# Mutating a minibinder against a bacterial xylose isomerase domain-containing TIM barrel protein

Target sequence: MGVAVDVYHVWWDPDLSREIKLIGEAGRLFGFHVCDWRVPTRDLLTDRALMGDGCIDVRGIRAEVEAAGFEGWIEVEIFSEEHWASDQGNYLDKIIERYETHS

Starting binder: RRHRLIPNMRFLDARGRIAHKLNIFIDTAPSGRRKLAARVYRFLRSGRVISADLAYRNGRWIPLDGARLSRYASAEVISVLDRLARR

Here is the predicted structure of the unmutated complex.
């Protein structure tokens, strides 16, 4: 069974580096989902941020995930009413920009 | 050098309800050449959801089931997809 590392759910975990290595060694590292954690956050479910607008070390976690052998798809799914209501063309451009600069 | 990115987006109608979901698949080779695909969902007034996988071929977005793109995607969704392809 494969595991997806989603930064929003695990960034706070002091054991994350060890767990990424174990999942990678077991051949179970299936996915990698990125976003950011807004500080202060206004809602745990629907106030997620683009990479770079919060406190998550996305580049650092990506480096560990890739070192553990991940070569798959990096998914950007951001549960945010503000982003969903915005111009989606501009939002897509921003996602790609932040992926390149902060991921 | 090779990277694979999936941006996910939602499009809301005038009442703030979800009208579409869109998953985009951007596969960038080490050369910088991109292959593009997408999965579009359309939320119908009945409450039913229809969806299609889209390929980008010969400068156009084409549903793999052979239907017209407009069955699955509003003008706004198509505009976003075309804007991406021109990037």
């Amino acid at each position: 069974m494969g595991v997806a590392v989603d930064v929003y759910h695990v960034w706070w975990d002091p054991d994350l580096s060890r767990e990424i290595k174990l999942i990678g060694e077991a051949g179970r590292l299936f996915g990698f989902h990125v976003c950011d954690w807004r500080v202060p956050t206004r809602d745990l479910l629907t106030d997620r941020a683009l990479m770079g607008d919060g406190c998550i070390d996305v580049r650092g976690i990506r480096a560990e995930v890739e070192a553990a052998g991940f070569e798959g798809w990096i998914e950007v799914e951001i549960f945010s009413e503000e982003h969903w209501a915005s111009d989606q063309g501009n939002y897509l451009d921003k996602i790609i920009e932040r992926y390149e600069t902060h991921s | 050098r090779r990277h694979r990115l999936i941006p996910n987006m939602r499009f809301l109608d005038a009442r703030g309800r979800i009208a579409h979901k869109l998953n985009i698949f951007i596969d960038t080779a080490p050369s910088g050449r991109r292959k593009l695909a997408a999965r579009v969902y359309r939320f119908l007034r009945s409450g039913r959801v229809i969806s299609a996988d889209l390929a980008y071929r010969n400068g156009r977005w084409i549903p793999l089931d052979g239907a017209r793109l407009s069955r699955y995607a509003s003008a706004e969704v198509i505009s976003v997809l075309d804007r991406l392809a021109r990037r």

All structures here are predicted, and each verdict on binding comes from computed assessment of the interface rather than measurement.

## Leu12 to Met and Val80 to Leu

With Met12 and Leu80 in the binder, predicted affinity is essentially unchanged. Met12 keeps the target's Trp84 but loses Ala85, while the longer Leu80 reaches Leu92 as well as Gln88 and Gly89. The starting binder remains the best design so far.

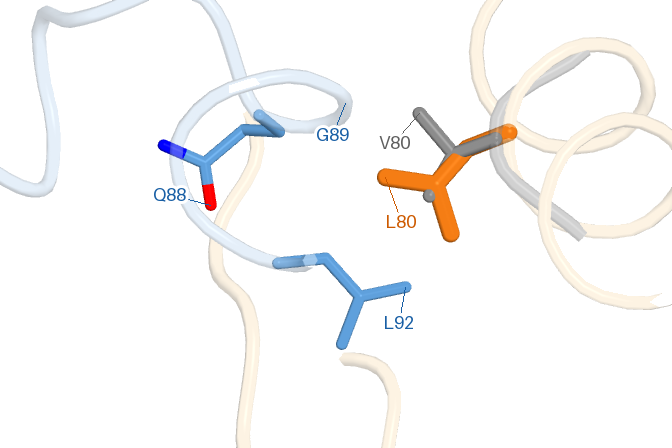
Val80 to Leu near the target's Gln88, Gly89 and Leu92, with the old side chain gray, the new one orange and target residues blue. Each close-up shows one of several predicted models, with close polar atoms joined by dashes; the discussion ignores those that don't recur across predictions.

## Arg4 to Phe and Arg83 to Met

Introducing Phe4 and Met83 gives a poorer predicted binder, which is set aside. Arg4 pairs backbone to backbone with the target's Ile74 and hydrogen-bonds to the Glu71 backbone. Phe4 instead lies against Ile74 and Tyr99, and the binder's His3 takes over the pairing, suggesting that the first strand slips. Met83 also gives up a hydrogen bond to the target's Asn90 and a salt bridge to Asp93, so either mutation could contribute.

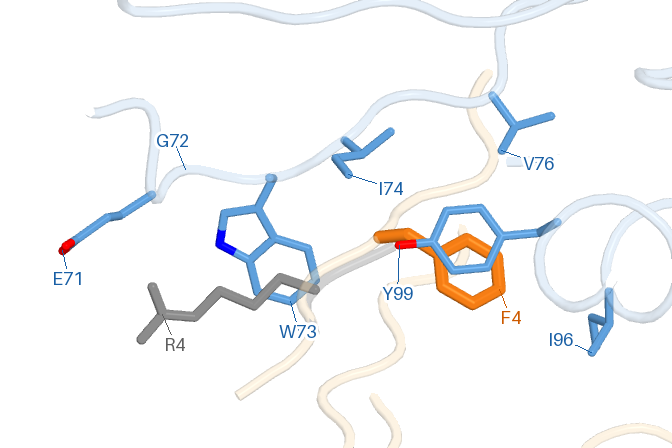
Arg4 to Phe, with the target's Glu71, Trp73, Ile74 and Tyr99.

## Leu5 to Met, Phe11 to Tyr and Arg83 to Ser

The variant carrying Met5, Tyr11 and Ser83 performs about equally in silico and is not kept. Met5 adds the target's Ile96 to its Tyr99 contact, and Tyr11 stays on Gln88. Ser83 loses steady contact altogether, so the arginine's polar bonds appear dispensable here.

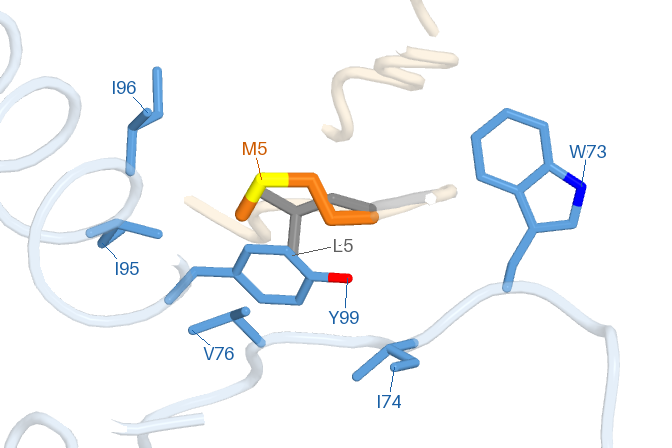
Leu5 to Met, with the target's Ile96 and Tyr99.

## His3 to Asn and Pro7 to Ile

Together, Asn3 and Ile7 are expected to enhance affinity, and this becomes the best design so far. Asn3 preserves histidine's hydrogen bond to the target's Tyr99. Pro7 touches the target's Leu92 and Ile95, whereas Ile7 meets Ile95 and Ile96. A branched hydrophobic residue plausibly suits both this greasy helix face and the binder's strand better than proline, though neither mutation is tested alone.

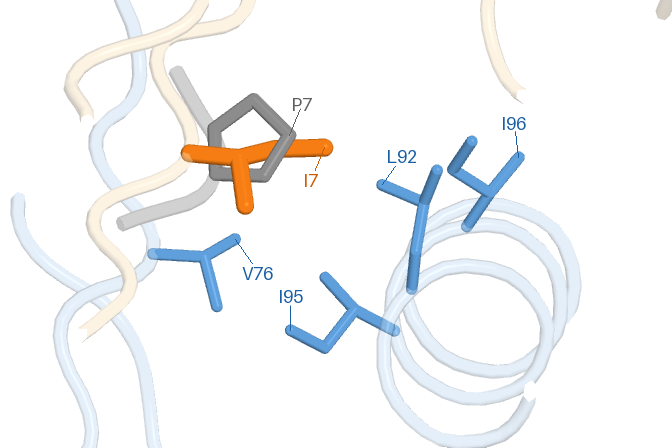
Pro7 to Ile, with the target's Leu92, Ile95 and Ile96.

## Asn8 to Asp, Phe25 to Leu and Ala52 to Ser

The predicted effect of Asp8, Leu25 and Ser52 is neutral, and none is retained. Asp8 loses asparagine's hydrogen bond to the target's Glu75 and brings negative charge near Glu75 and Glu77, but its backbone still pairs with Val76. Leu25 keeps the target's Trp73, and position 52 has no steady contact.

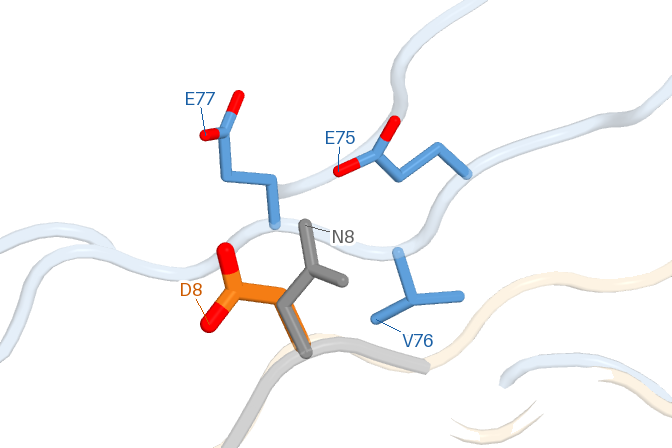
Asn8 to Asp, with the target's Glu75, Val76 and Glu77.

## Phe25 to Leu and Ser70 to Ala

Combining Leu25 with Ala70 leaves predicted binding about level, so the best design so far stands. Leucine rests against the target's Trp73 as phenylalanine does, suggesting that a ring is unnecessary. Neither residue at binder position 70 steadily engages the target.

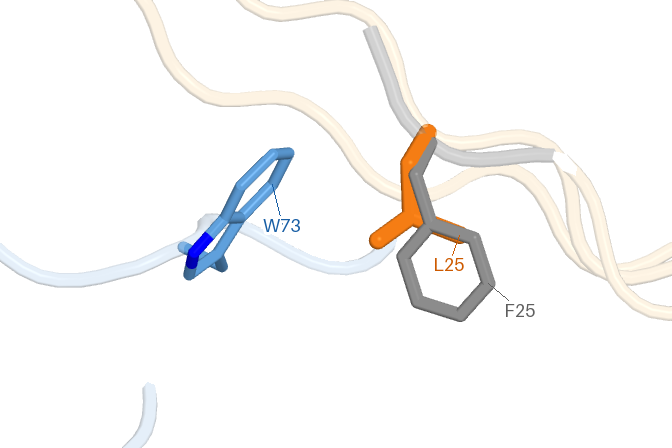
Phe25 to Leu, beside the target's Trp73.

## Arg4 to Ala, Glu76 to Lys and Arg87 to Phe

Ala4, Lys76 and Phe87 bring no clear predicted change and are dropped. Ala4 loses the target's Glu71 and Gly72 but, unlike Phe4, preserves the pairing with Ile74, which may matter more. Phe87 trades the salt bridge to the target's Asp93 for simple contact, still touching Ile96. Lys76 loses a faint contact with Gln88.

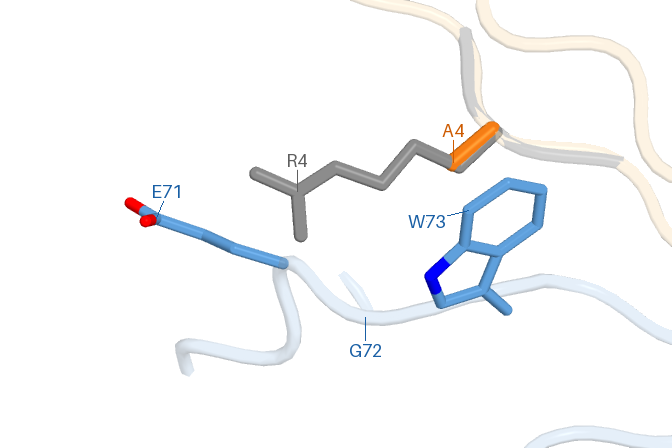
Arg4 to Ala, with the target's Glu71, Gly72 and Trp73.

## Ile7 to Leu, Met9 to Lys and Leu84 to Arg

The variant with Leu7, Lys9 and Arg84 underperforms severely in silico and is discarded. It cannot be placed reliably on the target, so its contacts are unknown. The original residues lie at or near the target's Leu92, Ile95 and Ile96. Bringing positive charges to that hydrophobic surface is a likely cause, but no single mutation can be blamed.

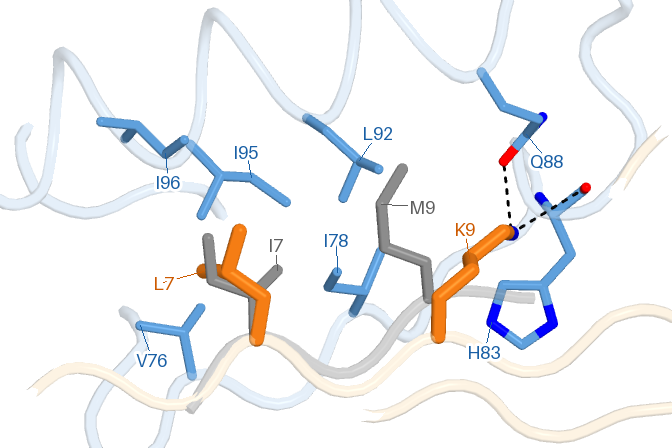
Ile7 to Leu and Met9 to Lys, with the target's Gln88, Leu92, Ile95 and Ile96.

## Arg10 to Asn, Val80 to Leu and Arg87 to Met

With Asn10, Leu80 and Met87, expected affinity holds steady, and the variant is not adopted. Asn10 still meets the target's Trp84, and Leu80 matches valine's contacts with Gln88 and Leu92. Met87 gains Leu92 but forfeits the Asp93 salt bridge.

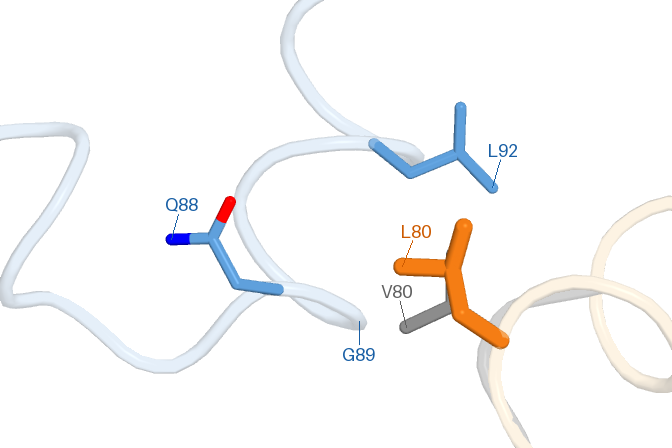
Val80 to Leu, with the target's Gln88, Gly89 and Leu92.

## Asn3 to His and Arg68 to Asn

Restoring His3 alongside Asn68 makes little predicted difference, so Asn3 and Arg68 stay. His3 only grazes the target's Arg62 and Tyr99, losing the hydrogen bond, and position 68 has no steady contact. This points to Ile7 as the likelier source of the earlier gain.

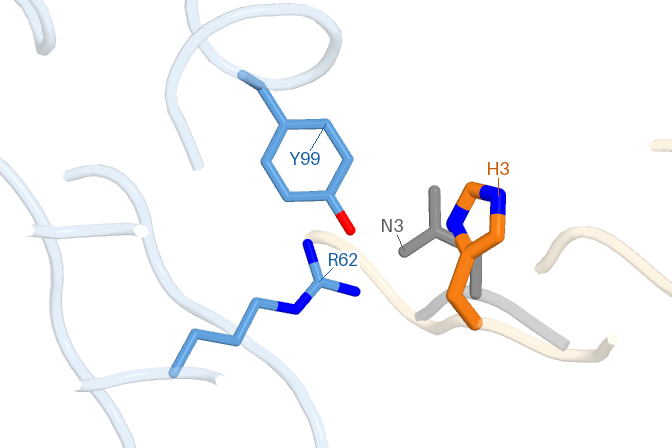
Asn3 to His, with the target's Arg62 and Tyr99.

## Asn8 to Lys, Glu76 to Ser and Arg83 to Tyr

Lys8, Ser76 and Tyr83 yield a comparable predicted binder, again not retained. Lys8 forms a salt bridge with the target's Glu75, while Tyr83 hydrogen-bonds to Asp93 but loses Gly89 and Asn90. Ser76 makes no steady contact. With either charge tolerated at position 8, its backbone pairing seems the more important feature.

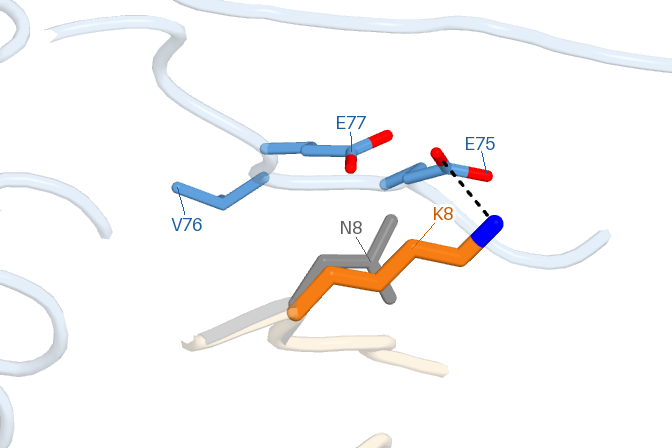
Asn8 to Lys, with the target's Glu75, Val76 and Glu77.

## Arg4 to Lys and Arg10 to Tyr

For Lys4 with Tyr10, the predicted effect is negligible, and neither carries forward. Lys4 reproduces arginine's contacts with the target. Tyr10 keeps the target's Trp84 and adds a hydrogen bond to Glu77, without evident benefit.

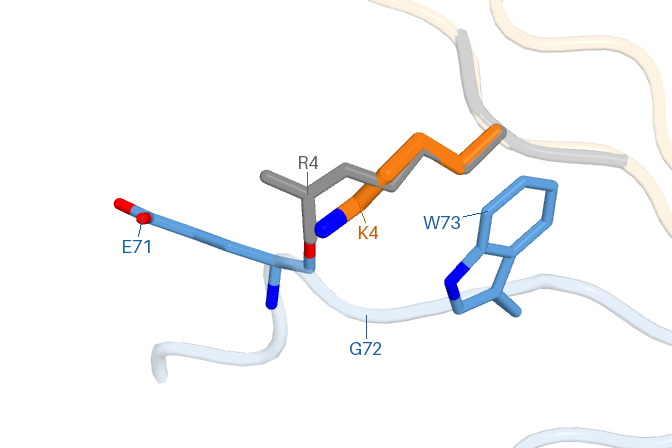
Arg4 to Lys, with the target's Glu71, Gly72 and Trp73.

## Asn8 to His, Leu12 to Gln and Phe25 to Tyr

His8, Gln12 and Tyr25 tie in silico with the best design so far, which stays. His8 maintains the bonds to the target's Glu75 and Val76, and Tyr25 remains against Trp73. Gln12 covers Trp84 and Ala85 as leucine does, so this site appears to accept a polar residue.

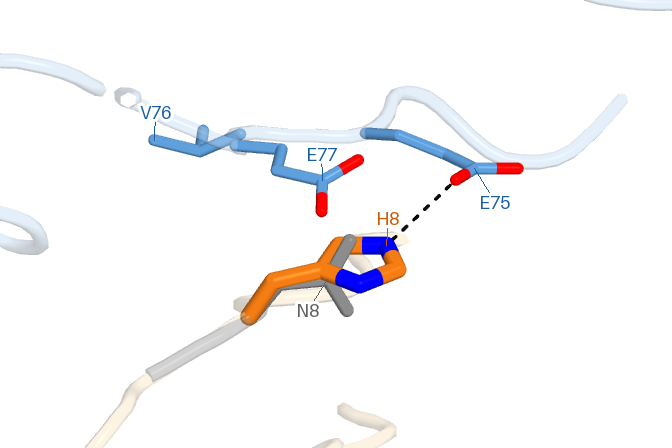
Asn8 to His, with the target's Glu75, Val76 and Glu77.

## Phe11 to Trp and Phe25 to Tyr

Enlarging these rings to Trp11 and Tyr25 is not expected to alter affinity appreciably, and both are left behind. They find no new partners beyond the target's Gln88 and Trp73, respectively, while the binder's Leu12 loses Ala85.

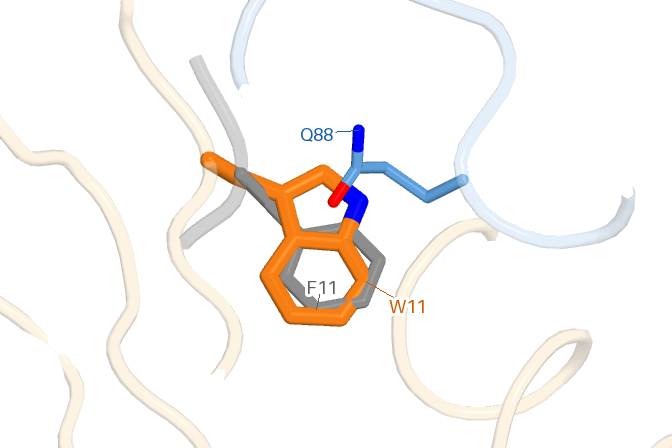
Phe11 to Trp, beside the target's Gln88.

## Arg4 to Lys and Asp27 to Ser

Pairing Lys4 with Ser27 gives similar predicted binding, so the best design so far is unchanged. This time Lys4 lacks the hydrogen bond to the target's Glu71 but still pairs with Ile74. Ser27 touches Trp73, as aspartate does.

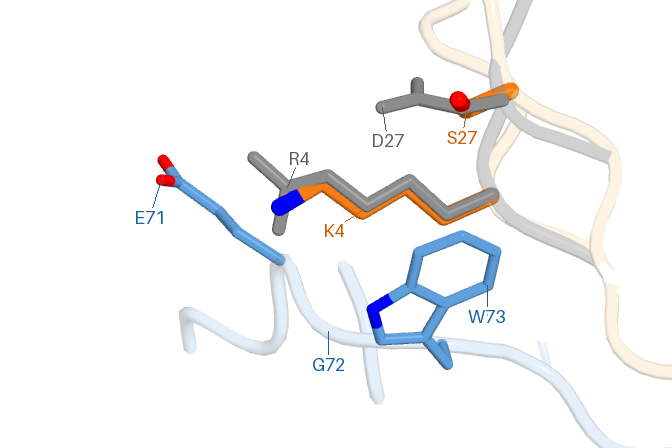
Arg4 to Lys and Asp27 to Ser, with the target's Glu71, Gly72 and Trp73.

## Met9 to Tyr, Arg10 to Asn and Arg83 to Tyr

The predicted effect of Tyr9, Asn10 and Tyr83 is strongly negative, and the variant is rejected. Asn10 and Tyr83 repeat contacts tolerated in earlier variants, making Tyr9 the main suspect. It adds the target's Tyr91 and Ile95 to methionine's Gln88 and Leu92, while the binder's Val80 loses Leu92. The rigid ring may fit poorly where flexible methionine adapts, although the contacts alone do not explain so large a drop.

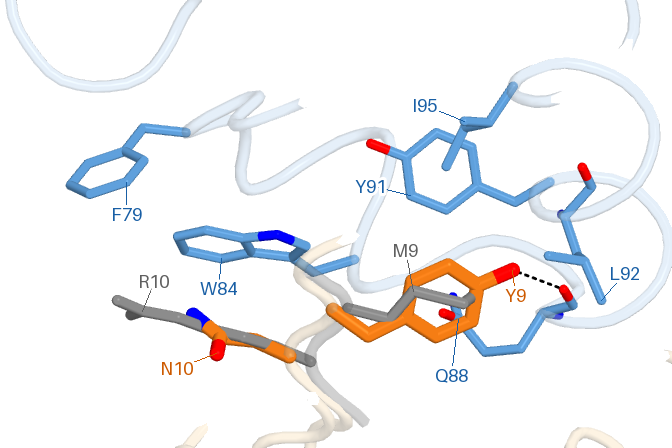
Met9 to Tyr and Arg10 to Asn, with the target's Trp84, Gln88, Tyr91, Leu92 and Ile95.

## Asn8 to Asp, Lys21 to Pro and Phe25 to Leu

With Asp8, Pro21 and Leu25, the binder outperforms the best design so far in silico and replaces it. The contacts do not explain this: Asp8 again sits near the target's acidic Glu75 and Glu77, Leu25 keeps Trp73, and position 21 has no steady contact before or after. Since Asp8 and Leu25 are neutral alongside Ser52, Pro21 may help indirectly, perhaps by shaping the binder's second strand, but it is never tested alone.

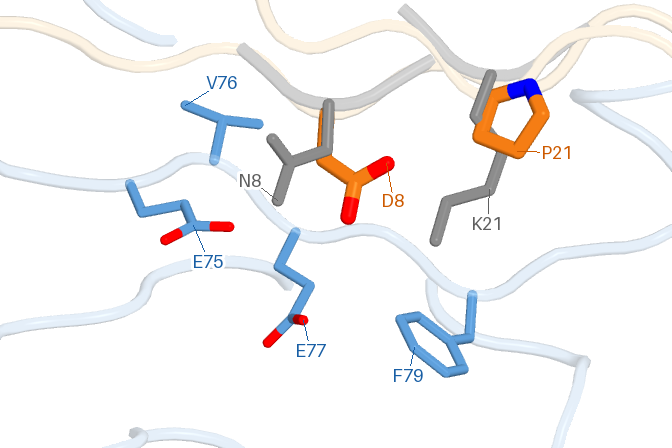
Asn8 to Asp and Lys21 to Pro, with the target's Glu75, Val76 and Glu77.

## The overall best design and what the target wants

The best design carries His3 to Asn, Pro7 to Ile, Asn8 to Asp, Lys21 to Pro and Phe25 to Leu. It is a far better predicted binder than the start, with a confidently modelled interface.

Final binder: RRNRLIIDMRFLDARGRIAHPLNILIDTAPSGRRKLAARVYRFLRSGRVISADLAYRNGRWIPLDGARLSRYASAEVISVLDRLARR

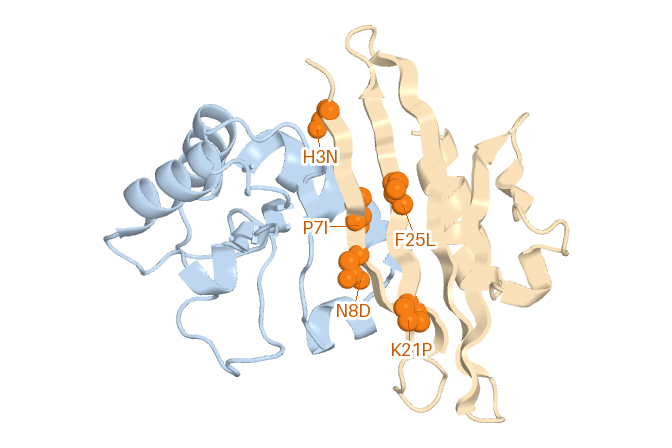
The final complex, with the target pale blue, the binder pale orange and side chains that differ from the start as orange spheres.

The predictions favor a binder strand whose positions 4, 6 and 8 pair with the backbone of the target's Ile74 and Val76. Beside the target's Leu92, Ile95 and Ile96, they favor aliphatic side chains: isoleucine at binder position 7, methionine at 9, and valine or leucine at 80. Leucine or methionine at 5 suits the target's Tyr99, and leucine or an aromatic residue at 25 suits Trp73.

Binder positions 8, 10, 11 and 12 accept varied side chains, and the salt bridges from 83 and 87 to the target's Asp93 each appear optional. Proline at 21 is tentatively worth keeping. The predictions caution against phenylalanine at 4, tyrosine at 9 and positive charge at 9 or 84, although each appears only in combination with other mutations.